Substitutions in a minibinder against a GreA/GreB elongation factor

We start with an 82-residue minibinder that rests its third and fourth helices, and the loop between them, against a GreA/GreB family elongation factor from a Myxococcales bacterium. Every complex here is a computed model, and every binding outcome is a prediction rather than a measurement.

The target: MDKRALYETLKGIVRRDLATAVAAAKATKEGATHEENKPENDKDTRAIEASYLAGAQGERVRELEQTLAVLEALPSRALPPDAPVGAGAVVRLSTGRDELVCLVALAGGGLKTTFEGAPIQVVSTKSPLGSALVGAHVDDEVEVELGKTTRTYTVLSIE

The starting design: MEEIRKKFSSIDKKYLDRMIEVAKEFFEKTPEEERTFKNFLKFLGEKPDENIRYDYAQFDLKGLIKFFDMYKEYYEEKEANQ

Here is the predicted structure of the unmutated complex.
């Protein structure tokens, strides 16, 4: 798989989402109008920006910035066939019925794209599946508990 | 340094020790104005040892950011006292 092209596709999605989130945060700031900014108080712009970006929209912007930084830092080098799953691994899994292709990363969990005709999703290393995958090798079975049920995935390939 | 080890005591010492070594290398090689978490992540990803990718995956992202911030404070205080 062309990991460099995959990363550029994912970064493109995140950049668009970030631009949307930034625009929404600015529109909410202007619409809500924080009139308590007092020019004569000589407060720096940092305090004003922190106030406007402290809510859920500010958290979304920060989350997307962190996700973009994580994706930008991923090496496009292919992993050796015997490497364990780590950050930047593209993992093909069998669910017994279907196959799932995941990019394992520190951030960006929930990102999905169709790449080279196949659906690919980003799995956060802190998610139940991601944490179970870190350190796994090809042919390993990993178990993920979902309430009272357990799902088992078989690692088919790592790249 | 004791505070870093106490904060991250849930991480296996082997992995934490390697992360501390890599952090030291990063700060030694990186000008003060470029000591950002983003640049630290790039430095980690460029290491040829594939096991480092497994080591830092032992942190969640918030934990890794906290580790970086704590190590930065430690390193820069030590640097200022020399």
């Amino acid at each position: 798989m062309d990991k460099r092209a995959l990363y550029e596709t994912l970064k493109g999605i995140v950049r668009r989402d970030l631009a949307t989130a930034v625009a929404a945060a600015k529109a909410t700031k202007e619409g809500a109008t924080h009139e308590e900014n007092k020019p004569e108080n000589d407060k720096d712009t940092r305090a004003i920006e922190a106030s406007y970006l402290a809510g859920a929209q500010g958290e979304r912007v920060r989350e997307l910035e962190q996700t973009l930084a994580v994706l930008e830092a991923l090496p496009s080098r292919a992993l050796p066939p015997d490497a364990p799953v780590g950050a930047g691994a593209v993992v093909r899994l069998s669910t017994g019925r279907d196959e799932l292709v995941c990019l394992v990363a520190l951030a960006g969990g929930g990102l999905k794209t169709t790449f080279e005709g196949a659906p690919i999703q980003v799995v956060s290393t802190k998610s139940p599946l991601g944490s179970a995958l870190v350190g796994a090798h090809v042919d390993d079975e990993v178990e993920v508990e979902l309430g009272k049920t357990t799902r088992t995935y078989t690692v088919l390939s790592i790249e | 340094m004791e505070e870093i080890r106490k904060k991250f005591s849930s991480i296996d010492k082997k992995y934490l020790d390697r992360m501390i070594e890599v952090a030291k290398e990063f700060f030694e090689k990186t000008p003060e104005e470029e000591r950002t978490f983003k640049n630290f992540l790039k430095f980690l990803g460029e290491k040829p040892d594939e096991n480092i990718r497994y080591d830092y995956a032992q942190f969640d992202l918030k934990g890794l950011i906290k580790f970086f911030d704590m190590y930065k404070e430690y390193y820069e205080e030590k640097e200022a006292n020399q």

Along a target helix, binder K38 forms a salt bridge with target E72, while binder L41, K42 and L61 cover target Q66, V70 and A73. Binder G45 and K47 make backbone hydrogen bonds to target R77. In the binder's loop, R53 meets target P75 and L79, close to the like-charged target R77. Binder Y56 lies against target A87 and L106, and binder Y54 and A57 reach target V134. We compare each variant with the parent, the best design so far. Substitutions are always in the binder, and target residues are labelled as such.

1. L41Q puts a polar amide in place of the leucine resting on target V70 and A73. This is predicted to impair binding severely, so we keep the parent. The variant has no reliable placement on the target, probably because these small nonpolar side chains need a hydrophobic partner.

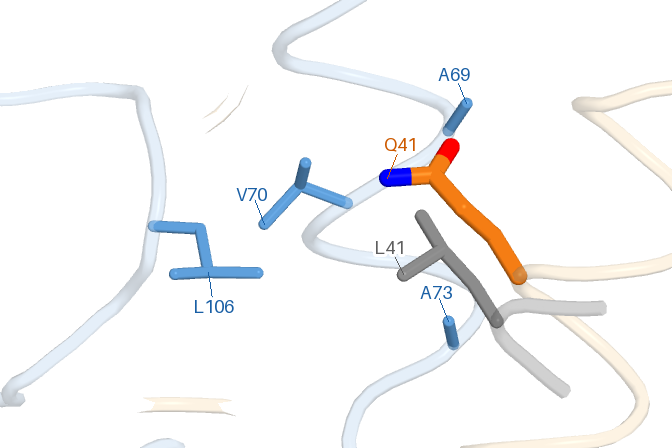
L41Q beside target V70 and A73, with the old side chain gray, the new one orange and target residues blue. Dashes in these pictures mark polar contacts in a single prediction; some don't hold up in repeat predictions, and the text doesn't count them.

2. N51E+I65S changes two marginal residues: N51 grazes target P84, and I65 grazes target Q66. The pair is predicted to improve binding and becomes the parent. E51 still only brushes target P84, and S65 makes no lasting contact. These contacts don't explain the gain, and we can't credit either substitution alone.

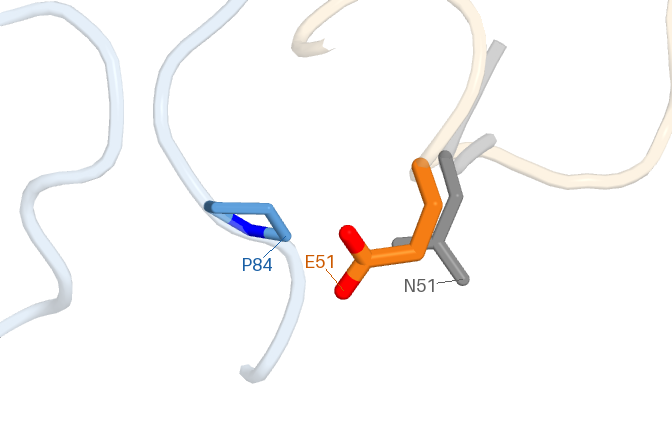
N51E near target P84.

3. P48A replaces a proline in helix 3 that just reaches target R77. Predicted binding improves, and we carry the alanine forward. A48 settles against target P75, as does D49, which also hydrogen-bonds to the backbone of target S76. D49 gains a backbone hydrogen bond to target R77 as K47 loses one, and E50 gives up its salt bridge with target R77 and its contact with target P80. Removing the rigid proline may let this stretch fit the target loop better.

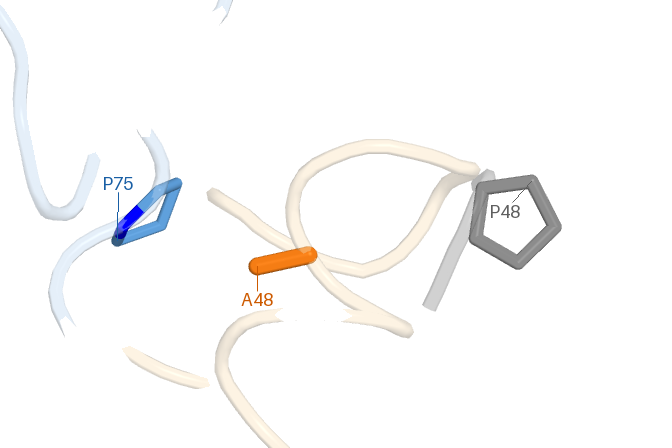
P48A at target P75, with the old binder laid onto the new pose.

4. A48L enlarges the alanine that now sits against target P75. The substitution is predicted to impair binding greatly, and A48 stays. No dependable pose emerges, which suggests there is too little room for a branched side chain.

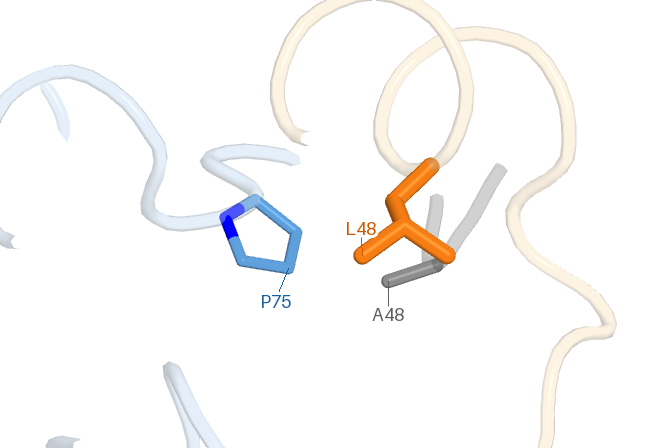
A48L next to target P75.

5. A57Y puts an aromatic ring where alanine contacts target G86 and V134. It is predicted to impair binding, so we set it aside. The pose shifts: Y57 lies on target P75 and A87, while Y56 loses both of them and target L106. I52 and Y54 find new contacts, but the larger residue seems to displace its neighbour from a better arrangement.

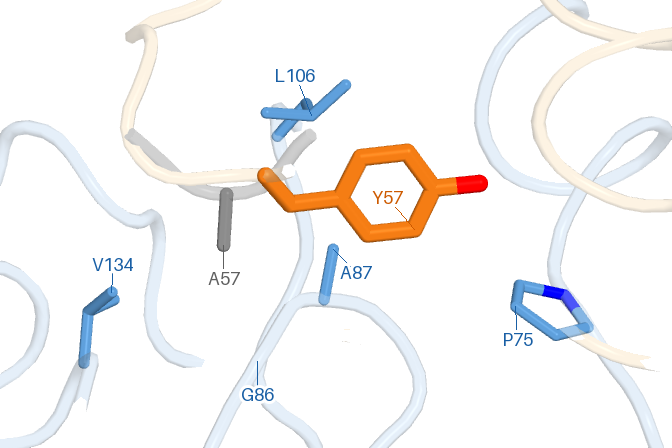
A57Y among target P75, G86, A87 and V134.

6. K42P+D60A alters a lysine now only skimming target A73 and an aspartate with no persistent contact in the parent. Predicted binding is badly impaired, and neither substitution is kept. The binder can't be placed with confidence. Proline may distort helix 3, though we can't separate its effect from that of D60A.

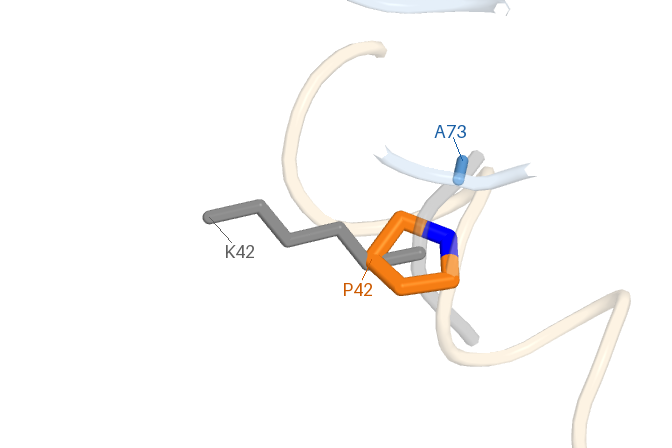
K42P near target A73, with the variant laid onto the parent's pose.

7. In L41H+R53M, the outgoing leucine has light contact with target V70 and A73, and the arginine leans on target L79. Together the substitutions are predicted to impair binding sharply, and the parent stands. There is no trustworthy pose to inspect. A more polar residue at 41 is a plausible cause, given L41Q, but R53M may contribute.

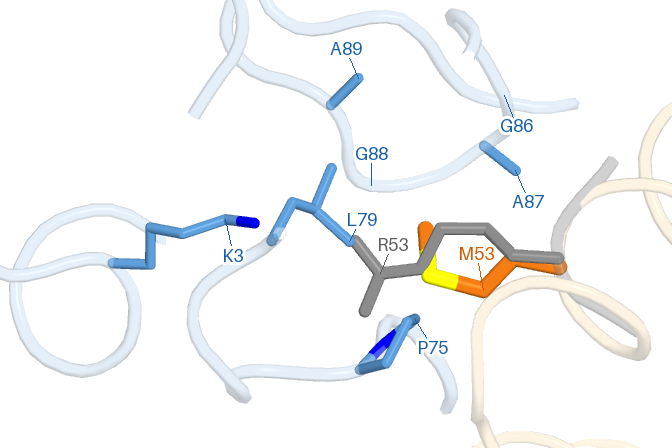
R53M near target P75, L79 and A87.

8. L41P+L61K replaces two leucines, one brushing target V70 and A73, the other seated on target Q66, V70 and L106. The prediction is a severe impairment of binding, so both leucines remain. No clear binding mode appears. Proline could disrupt its helix, lysine could put charge against a largely nonpolar patch, or both.

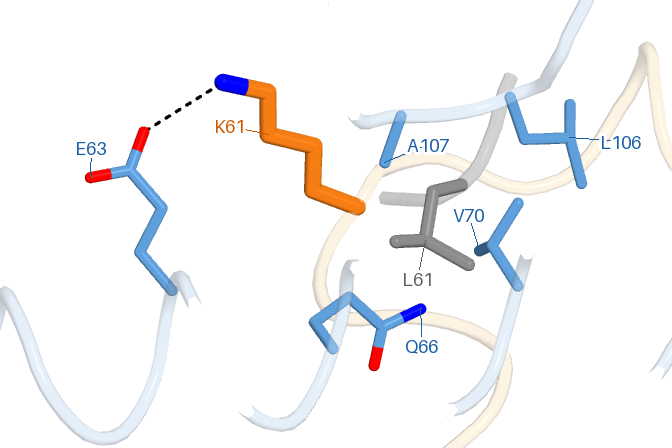
L61K beside target Q66, V70 and L106.

9. L41K+F59V pairs the leucine near target V70 and A73 with a loop phenylalanine at the edge of target L106 and T125. This variant is predicted to impair binding heavily and is dropped. Its placement is uncertain. Either the charge at 41 or the lost bulk at 59 could be responsible.

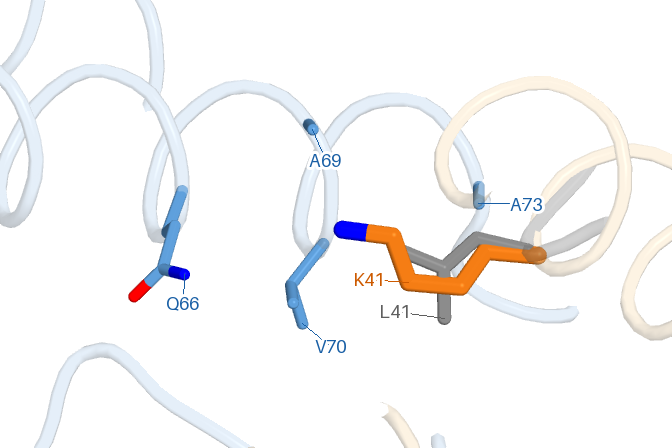
L41K near target V70 and A73, with the variant laid onto the parent's pose.

10. L41A+D60E shortens the leucine bordering target V70 and A73 and lengthens an aspartate that has no regular target partner. Binding is predicted to be greatly impaired, leaving the parent in place. No convincing complex forms in the model. Alanine is nonpolar, so size may also matter at 41, although D60E clouds that reading.

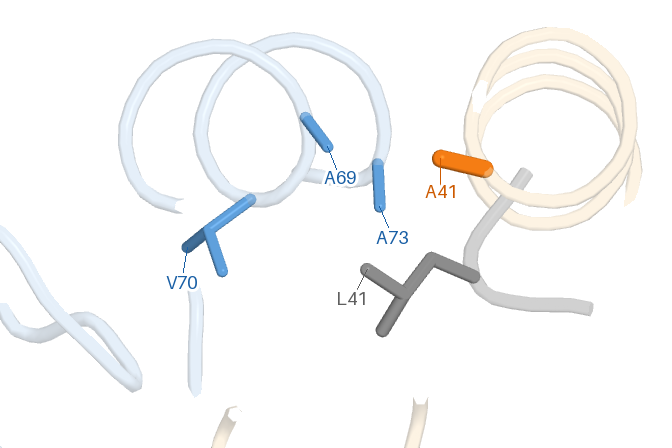
L41A facing target A69, V70 and A73.

11. K42F+K62Y turns two lysines into aromatics; K42 grazes target A73, and K62 has no stable contact. The pair is predicted to impair binding strongly, and we discard it. With the pose unresolved, contacts offer no explanation, though either ring might be hard to accommodate.

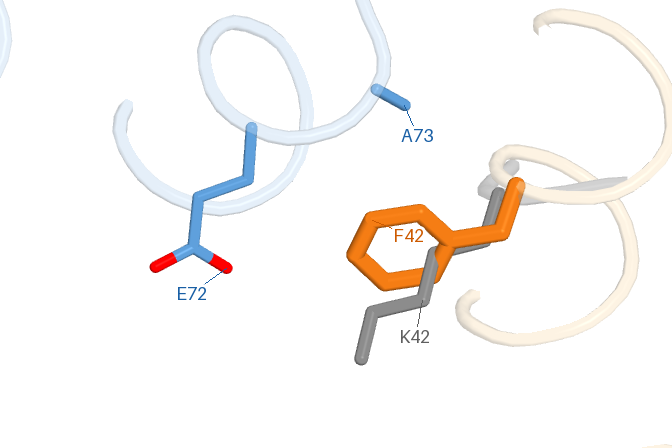
K42F beside target E72 and A73.

12. R53Q+L64F changes the arginine against target L79 and a leucine just within reach of target L106. Predicted binding is severely impaired, and the parent holds. F64 presses on target L106, Q53 has no sustained contact, and I52 picks up target R77 and L79. Meanwhile Y56 loses target P75, and A57 loses target G86. Perhaps the larger ring unsettles the binder's loop, but neither substitution is isolated.

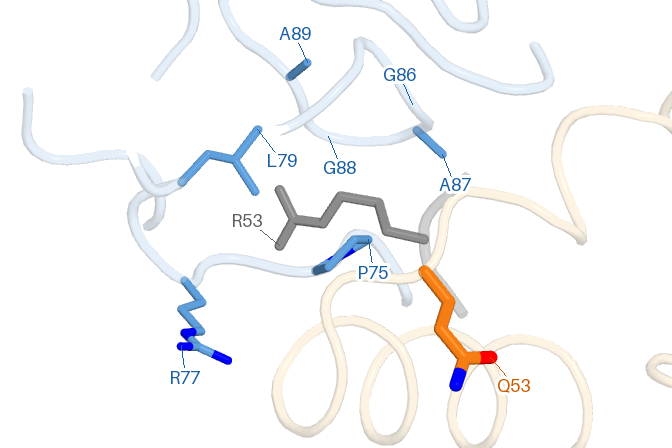
R53Q near target P75, R77 and L79.

13. F59L, by itself, replaces the phenylalanine skirting target L106 and T125. It is predicted to impair binding by a wide margin, so F59 stays. L59 still brushes target L106, and so small a change in contacts doesn't explain the result. The ring may support the loop's shape, which would also fit the variant containing F59V.

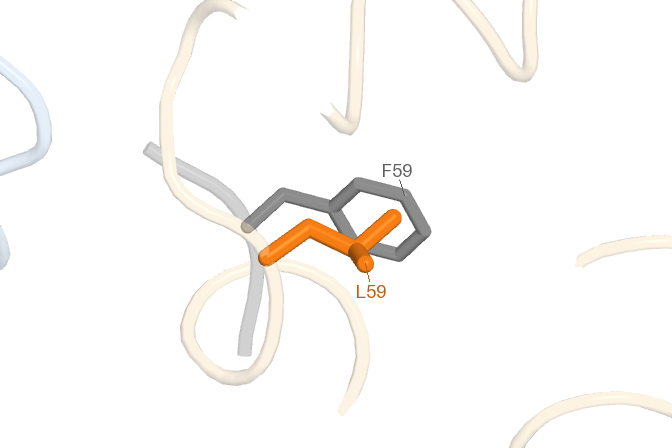
F59L, with no target residue close enough to be drawn.

14. K42L+R53Q replaces the lysine skimming target A73 and the arginine resting on target L79. This combination is predicted to improve binding, and it becomes the parent. L42 sits against target A73, Q53 has no steady partner, and I52 gains contact with target R77. Leucine may suit the nonpolar alanine, and glutamine may remove repulsion from target R77, but we can't divide the credit. R53Q also appears in variant 12, which casts suspicion on L64F there.

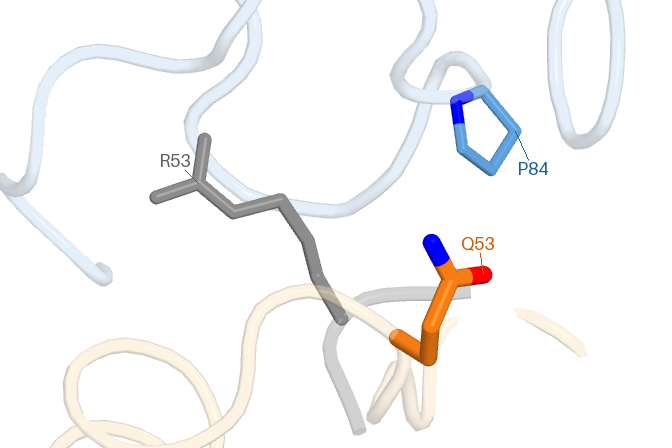
R53Q near target P84, with the old binder laid onto the new pose.

15. S9K+Y56E changes a serine with no consistent target contact and the tyrosine spanning target P75, A87 and L106. The prediction is impaired binding, and we take neither forward. The binder shifts, with E56 retaining target A87 and L106 while Q53 takes up target P75. D49 loses its hold on target P75, S76 and R77, and E50 meets target A83, near the like-charged target D82. A carboxylate probably suits this nonpolar surface less well than a ring.

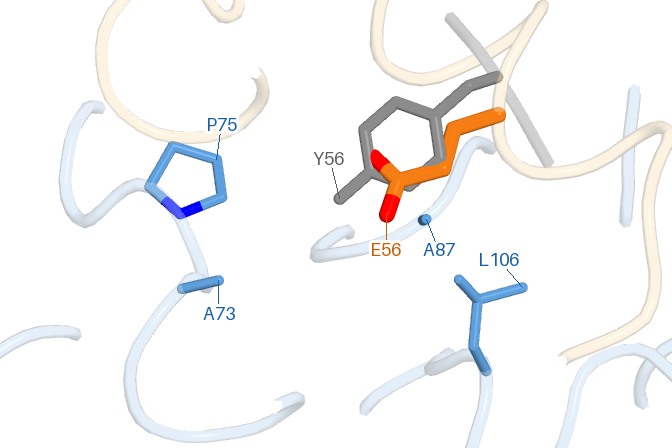
Y56E among target P75, A87 and L106.

16. Y56E alone replaces that same tyrosine on target P75, A87 and L106. It too is predicted to impair binding, so Y56 is retained. The pose again shifts, E56 loses target P75, and D49 loses the same contacts. Q53 gains target P75 and G86 and a backbone hydrogen bond with target A87, apparently without making up the difference. Y56E is therefore enough to cause a loss without S9K, likely because the ring helps position the binder.

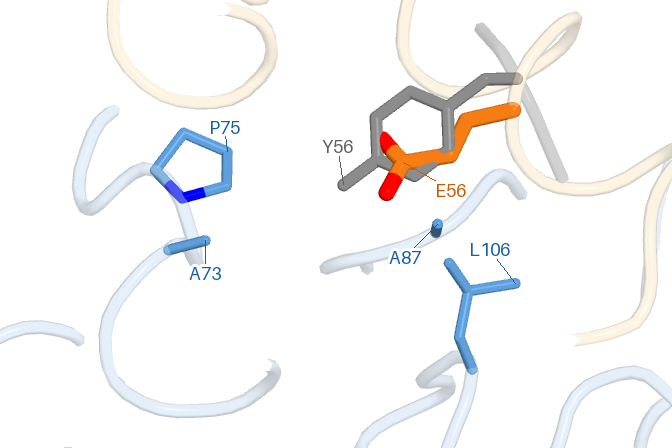
Y56E beside target A73, P75, A87 and L106.

The best design overall is variant 14, carrying K42L+P48A+N51E+R53Q+I65S. Its predicted binding is greatly improved over the start, and its interface is modelled with confidence.

Its sequence: MEEIRKKFSSIDKKYLDRMIEVAKEFFEKTPEEERTFKNFLLFLGEKADEEIQYDYAQFDLKGLSKFFDMYKEYYEEKEANQ

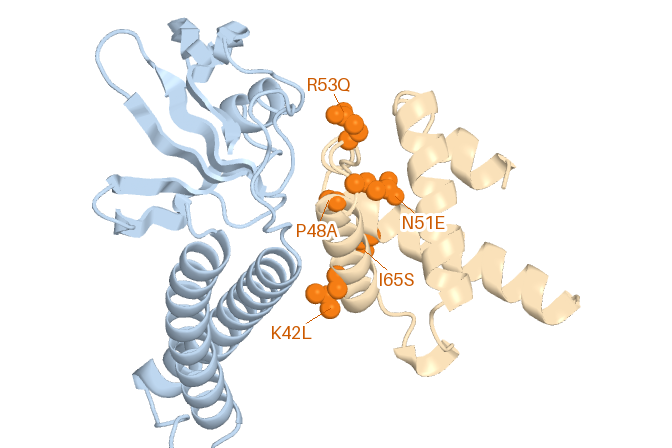
The final complex, with the target pale blue, the binder pale orange and side chains that differ from the start as orange spheres.

So what does this target want? Along its helix, the predictions favor leucines at binder positions 41, 42 and 61, around target V70 and A73, with K38 pairing with target E72. Among these, only position 41 is tested alone. At target P75 to R77, they favor a small alanine at 48, with D49 supplying hydrogen bonds and I52 lying alongside. In the binder's loop, they favor aromatic Y56 across target P75, A87 and L106, a small residue at 57, and phenylalanine at 59 despite its light contact. Neutral glutamine is acceptable at 53, at least alongside L42.

The predictions argue against polarity at 41, bulk at 48 or 57, negative charge at 56 and loss of the ring at 59. Less certainly, since the evidence comes from paired substitutions, they also disfavor proline at 41 or 42, lysine at 61 and phenylalanine at 42 or 64.